Client: My target is the bacterial small ribosomal subunit protein uS11: MAQARKKKTIRLDRARVHVHSTFNNTIITVTDLTGNAVGWQSGGTAGFTGSRKGTPYAAQLATQAVVRDLKEYGVRSVIVTVDGTGSGRQAVVQTLRSLGIQVEEVRNVTPVSHS

My starting design is a 67-residue minibinder: SEEERREVARKIKEAVADVFGPFATAEELIRFMEDIEEIVERYEGRERNIALARAIEGFLERLRARQ

Folding the sequences together gives this model.
């Protein structure tokens, strides 16, 4: 049953931040170190529409919301994984740092091109 | 509210289609869209956001597994 009991409170010292960016949008997910998801944001959740969802500014605002969640969880440091070719990738890392989250490492992941 | 739920569902569907659509089949996208509808009906607040994030990561995991 522990097992089956829902988690009500998230407490993490370290987390993983996964950034997926294209010219159309940026998605940011947050997981614990084992890969269990604990949150998400995007250019759309930041209030943008159309291709503006893929801009560095949309990524910056989405990341501010991520930092709010990270601080609520008690997260002090993160490992960032970035993929895609969108311009939002750098904006996420820079915003995490500027808002007081320690970035331990940034890992670039080569996107899958085709099936 | 019902309006909020529809908005959240729309935004996550858009985000996944915008970023992962080029790499997914129609069936994978339809399945994801159905999962999102179930989640927004079943959960709210923080639990909903966690479930949605899990859905994103699960969708990615399935895409990567069929490389």
């Amino acid at each position: 049953m522990a097992q089956a009991r829902k988690k009500k409170t998230i407490r993490l010292d370290r987390a993983r931040v996964h950034v997926h960016s294209t010219f159309n949008n940026t998605i940011i997910t947050v997981t614990d170190l084992t890969g269990n998801a604990v949150g998400w944001q995007s250019g759309g959740t930041a209030g943008f529409t159309g291709s503006r969802k893929g801009t560095p500014y949309a990524a910056q605002l989405a990341t501010q919301a991520v930092v709010r969640d990270l601080k609520e969880y008690g997260v002090r440091s993160v490992i960032v994984t970035v993929d895609g070719t969108g311009s939002g990738r750098q904006a996420v890392v820079q915003t995490l740092r500027s808002l007081g989250i320690q970035v331990e490492e940034v890992r670039n992941v080569t996107p899958v091109s085709h099936s | 509210s019902e309006e909020e739920r529809r908005e959240v569902a729309r935004k996550i569907k858009e985000a996944v289609a915008d970023v992962f659509g080029p790499f997914a089949t129609a069936e994978e996208l339809i399945r994801f869209m159905e999962d999102i509808e179930e989640i927004v009906e079943r959960y709210e607040g923080r639990e909903r956001n966690i479930a949605l994030a899990r859905a994103i990561e699960g969708f990615l995991e399935r895409l990567r597994a069929r490389q």

How does it sit on the target?

Consultant: It uses its first and third helices. Binder Ala15, Val19 and Phe20 gather around target Ile27, while binder Ile12, Leu52, Ala53 and Ile56 surround target Trp40. Salt bridges link binder Glu14 and Asp18 to target Lys53, and binder Arg64 to target Asp83. Every structure and binding effect here is computed, not measured.

Client: With that as the parent sequence, what does mutating Glu14 to Lys do?

Consultant: Glu14 pairs with target Lys53, and predicted binding is much weaker after the swap. No reliable pose emerges, but placing like charges together is a likely cause.

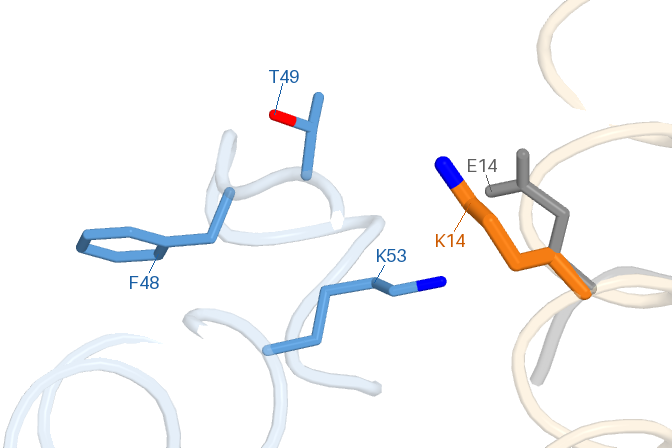
Glu14 to Lys on the parent's pose, with the old side chain gray, the new one orange, and target Phe48, Thr49 and Lys53 blue. Here and below, any dashes link polar atoms that lie close in one sampled model; a bond that most other predictions lack is treated as absent in the text.

Client: What about Glu57 to Leu, in the third helix?

Consultant: Glu57 rests against target Thr29 and hydrogen bonds to it. This variant is predicted to bind far more weakly. Leucine's side chain cannot make that bond, which may matter in this parent sequence.

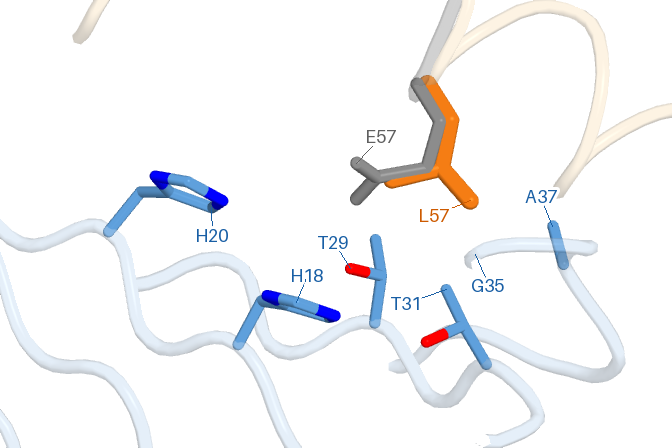
Glu57 to Leu on the parent's pose, near target His18, His20 and Thr29.

Client: And Glu14 to Trp, opposite target Lys53?

Consultant: Predicted binding is much weaker. Tryptophan is uncharged, so losing the salt bridge may be costly even without repulsion, though bulk could contribute.

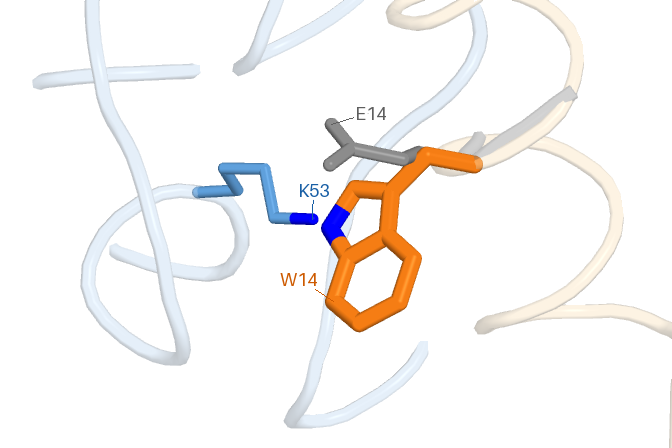
Glu14 to Trp on the parent's pose, beside target Lys53.

Client: Suppose we combine Phe20 to Tyr, Glu47 to Ile, Ala53 to Gly and Arg64 to Phe.

Consultant: Phe20 touches target His20 and Ile27, Ala53 meets target Gly39 and Trp40, and Arg64 pairs with target Asp83. Binder Glu47 has no lasting contact. The combination greatly weakens predicted binding. Glycine may loosen the helix and phenylalanine cannot form a salt bridge, but no mutation can be singled out.

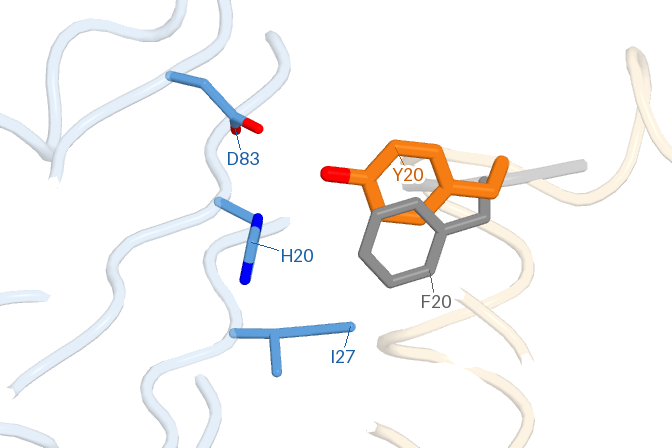
Phe20 to Tyr on the parent's pose, near target His20, Ile27 and Asp83.

Client: How about Val8 to Tyr, Ile12 to Val, Pro22 to Glu and Ala53 to Asn?

Consultant: Binder Val8 and Pro22 make no consistent contact, while Ile12 and Ala53 lie against target Trp40. Predicted binding comes out far weaker. Asparagine might crowd the target strand where alanine fits, although the effects are entangled.

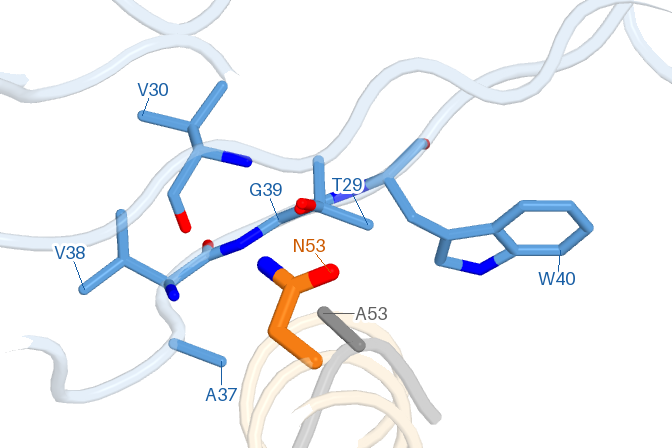
Ala53 to Asn on the parent's pose, near target Val38, Gly39 and Trp40.

Client: And Ile12 to Tyr, Glu14 to Thr, Val19 to Asn and Ile50 to Met?

Consultant: Besides the partners of target Trp40 and Lys53, this changes Val19, nestled among target His20, Thr22, Asn25 and Ile27, and Ile50, on target Ile10 and Val38. Much weaker binding is predicted, perhaps because a charge pair disappears and a polar group enters a packed site.

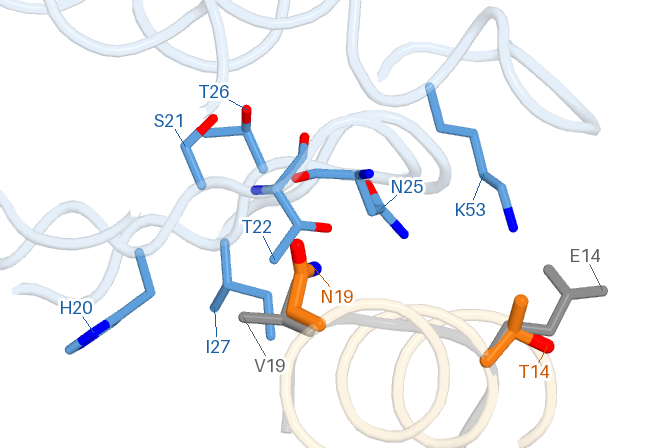
Val19 to Asn and Glu14 to Thr on the parent's pose, near target His20, Ile27 and Lys53.

Client: What does Phe20 to Leu do alone?

Consultant: The ring sits against target His20 and Ile27, and without it predicted binding is far weaker. Leucine is also hydrophobic, so the ring's reach or flat face probably matters.

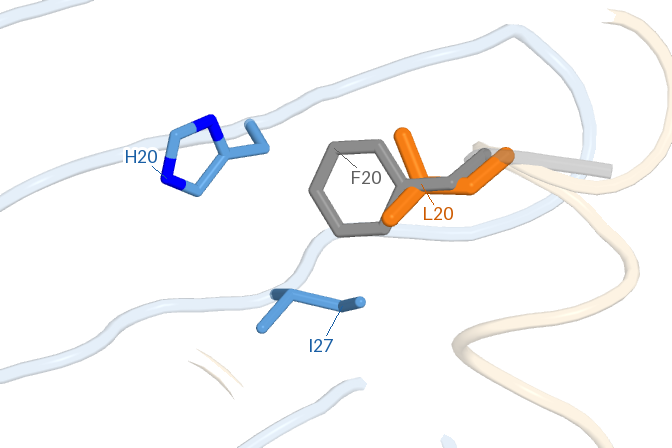
Phe20 to Leu on the parent's pose, beside target His20 and Ile27.

Client: And Ile12 to Val alone?

Consultant: Ile12 leans on target Trp40. Predicted binding becomes much stronger, and this variant is now the parent sequence. Valine keeps that contact, while binder Ile56 loses target Ile27 and binder Leu60 eases off target His20. A shorter side chain may fit the tryptophan better, though the contacts do not explain so large a gain. The earlier combination evidently masked this benefit.

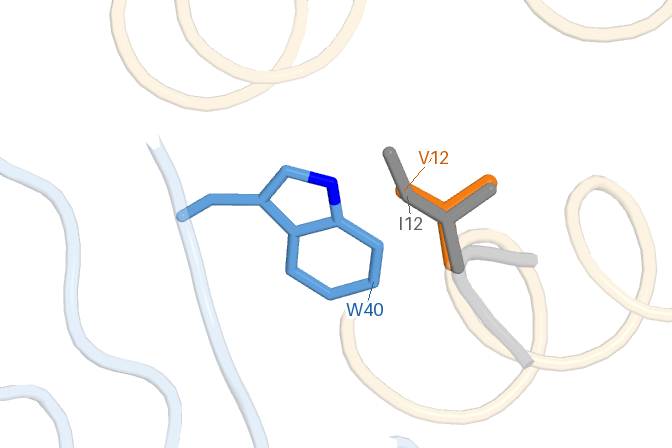
Ile12 to Val beside target Trp40.

Client: What happens with Arg64 to Met?

Consultant: Arg64 now touches target Val112 as well as pairing with target Asp83. With methionine, predicted binding is far weaker. It offers length without charge, suggesting that arginine's polar tip matters here.

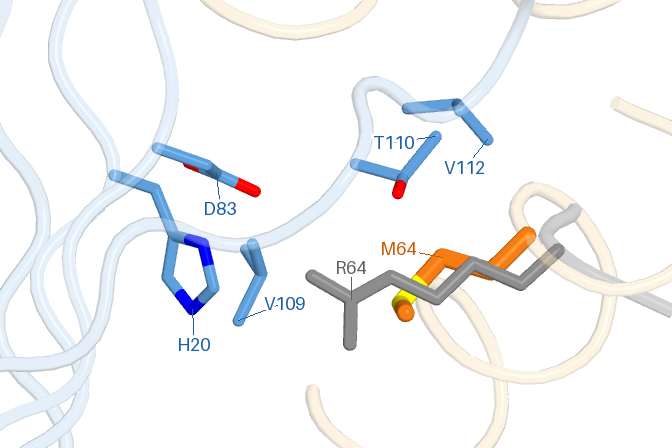
Arg64 to Met on the parent's pose, near target Asp83 and Val112.

Client: How about Glu14 to Asp, Asp18 to Thr, Val19 to Leu and Ile50 to Tyr?

Consultant: Both original acids pair with target Lys53, and Asp18 also hydrogen bonds with target Thr22 and Asn25. Val19 and Ile50 sit as before. Together these mutations make predicted binding much weaker. Shortening one acid and removing the other may undo the polar network, and the larger residues may fit poorly.

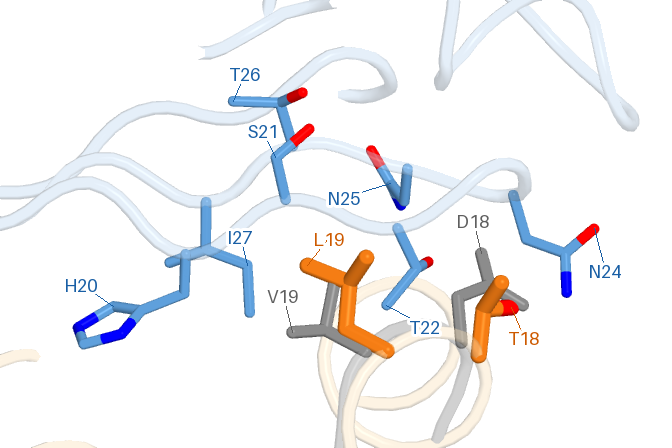
Asp18 to Thr and Val19 to Leu on the parent's pose, near target Thr22, Asn25 and Ile27.

Client: And Val19 to Tyr by itself?

Consultant: Valine fills the space among target His20, Thr22, Asn25 and Ile27. The prediction is for far weaker binding, probably because the ring is too large for that space.

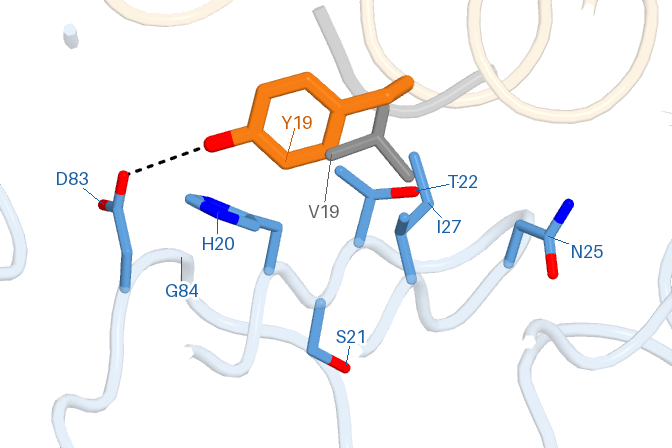
Val19 to Tyr near target His20, Thr22, Asn25 and Ile27.

Client: What about Ile56 to Leu?

Consultant: Ile56 contacts target Thr29 and Trp40 from the third helix. Predicted binding is much weaker, with no dependable pose. These residues are isomers, which points to the position of the branch.

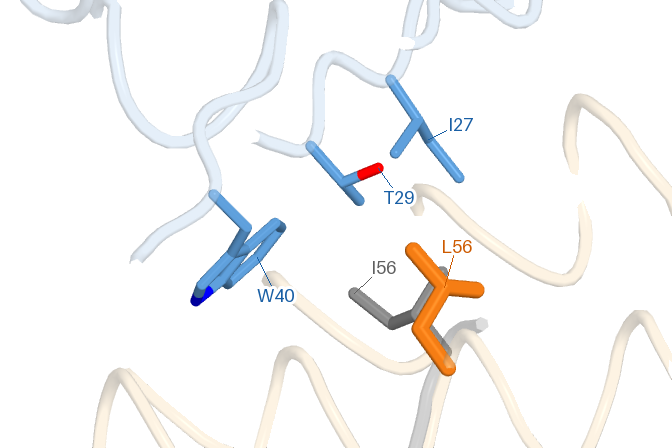
Ile56 to Leu on the parent's pose, near target Ile27, Thr29 and Trp40.

Client: And Ile56 to Gln, at that same site?

Consultant: Predicted binding is weaker than the parent's, though the loss is smaller than with leucine. Glutamine hydrogen bonds to target Trp40, but the binder shifts and loses packing against target Thr22, Gly39 and Lys53. The bond may partly offset the loss of isoleucine's fit.

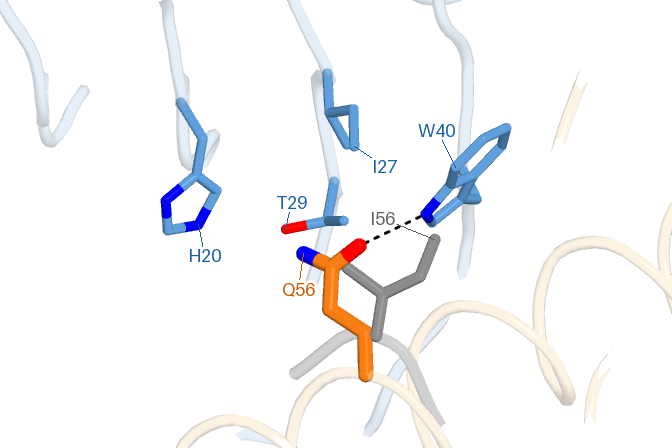
Ile56 to Gln near target Thr29 and Trp40.

Client: How does Leu60 to Tyr fare?

Consultant: Leu60 only grazes target His20 and Val112. Tyrosine gives much stronger predicted binding and joins Val12 in the parent sequence. It lies against target His20 and Asp83, plausibly filling space that leucine leaves open. Binder Glu57 also gains contact with target His18, and binder Arg64 hydrogen bonds to the backbone of target Thr110, while binder Phe20 loses target Ile27.

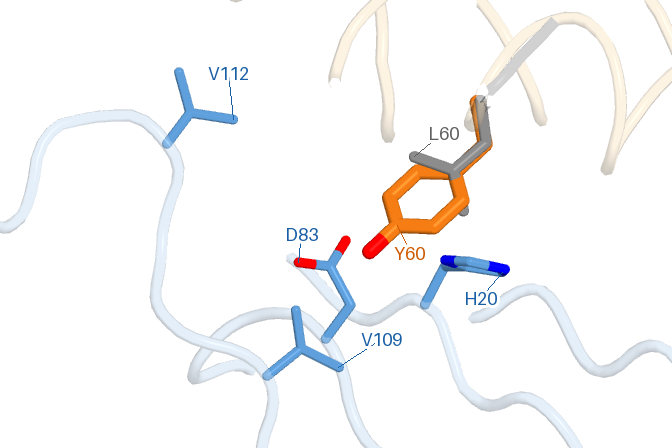
Leu60 to Tyr near target His20, Asp83 and Val112.

Client: What of Phe20 to Asn, Arg46 to Lys, Leu52 to Tyr and Ala53 to Leu?

Consultant: Phe20 touches target His20, Arg46 brushes target Tyr73, and Leu52 and Ala53 flank target Trp40. This variant's predicted binding is far weaker. Either losing the phenyl ring or crowding the tryptophan could be responsible.

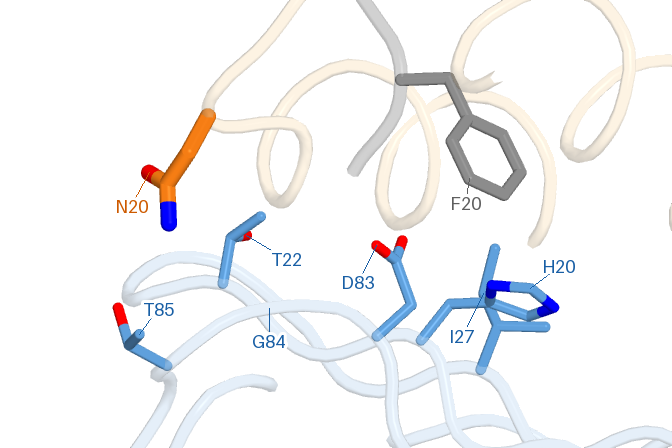
Phe20 to Asn on the parent's pose, near target His20, Ile27 and Asp83.

Client: And Glu14 to Trp, Val19 to Ser, Arg64 to Thr and Gln67 to Met?

Consultant: In that order, the old residues meet target Lys53, the patch around Ile27, the Thr110 backbone and Val112. Predicted binding weakens greatly. Trp14 is already unfavorable alone in the starting design, and the shorter serine and threonine may give up further contacts.

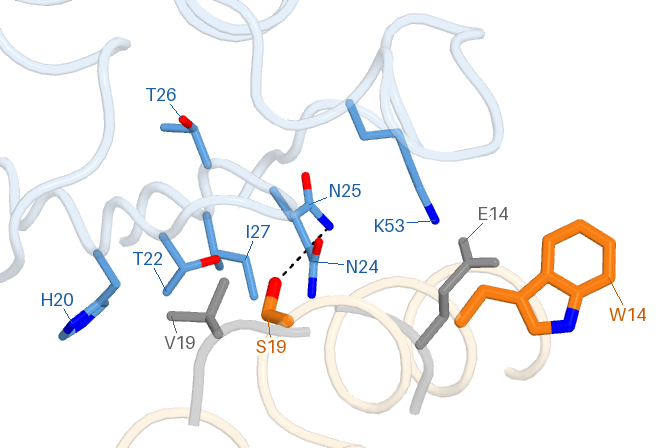
Val19 to Ser and Glu14 to Trp near target His20, Ile27 and Lys53.

Client: What does Ala15 to Gly do?

Consultant: Alanine's methyl group rests on target Ile27, and removing it leaves predicted binding much weaker. Glycine only skims target Asn25 and Ile27, and binder Glu14 loses its packing against target Lys53. A small cavity and a more flexible helix are plausible causes.

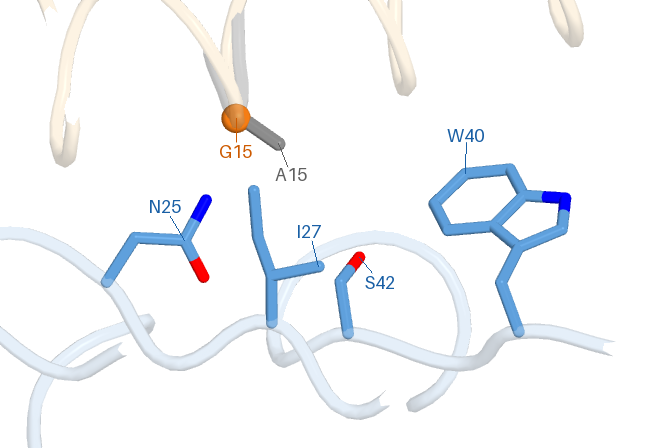
Ala15 to Gly near target Asn25, Ile27 and Trp40.

Client: How about Val8 to Tyr, Phe23 to Arg, Ile30 to Ala and Glu57 to Leu?

Consultant: Binder Val8 and Ile30 have no regular target partner. Phe23 touches target Val112, while Glu57 contacts target His18 and hydrogen bonds to target His20 and Thr29. Predicted binding is stronger, so this variant becomes the parent sequence.

Tyr8 reaches target Thr45, Arg23 forms a salt bridge with target Asp83, and binder Asn49 gains a hydrogen bond to the backbone of target Trp40. Binder Leu57 makes only glancing contact and Ala30 stays out of the interface, while losses include the salt bridge from binder Asp18 to target Lys53. Since Leu57 alone is unfavorable in the starting design, the new contacts may compensate for it, but no single mutation can take the credit.

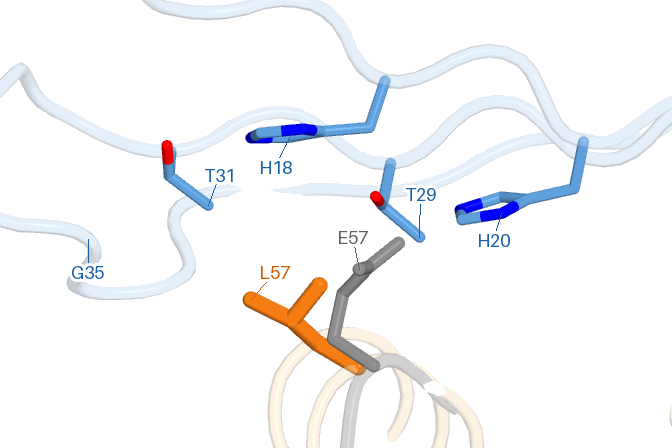
Glu57 to Leu near target His20, Thr29, Thr31 and Gly35.

Client: Which design ranks highest overall?

Consultant: That variant, with far stronger predicted binding than the start. It carries Tyr8, Val12, Arg23, Ala30, Leu57 and Tyr60: SEEERREYARKVKEAVADVFGPRATAEELARFMEDIEEIVERYEGRERNIALARAILGFYERLRARQ

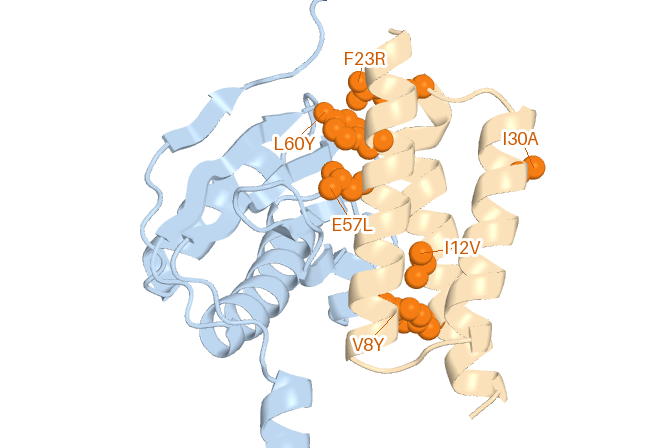
The final complex, with the target pale blue, the binder pale orange, and side chains that differ from the start as orange spheres.

Client: So what does this target want from a binder?

Consultant: The predictions favor closely fitted hydrophobic side chains over target Ile27 and Trp40. On the binder, that means valine at 12 and 19, alanine at 15 and isoleucine at 56, with Leu52 and Ala53 supported less directly. Target His20 favors aromatic neighbors, binder Phe20 and Tyr60.

Around that core, the predictions favor complementary polar groups: binder Glu14 facing target Lys53, binder Asp18 bonding with target Thr22 and Asn25, and partners for target Asp83. Binder Arg64 fills that last role at the start, and Arg23 and Tyr60 do so in the final design.

They argue against lysine or tryptophan at binder position 14, glycine at 15 and a bulky ring at 19. Even leucine at 20 or 56 greatly weakens predicted binding, so a side chain's shape appears to count as much as its hydrophobicity.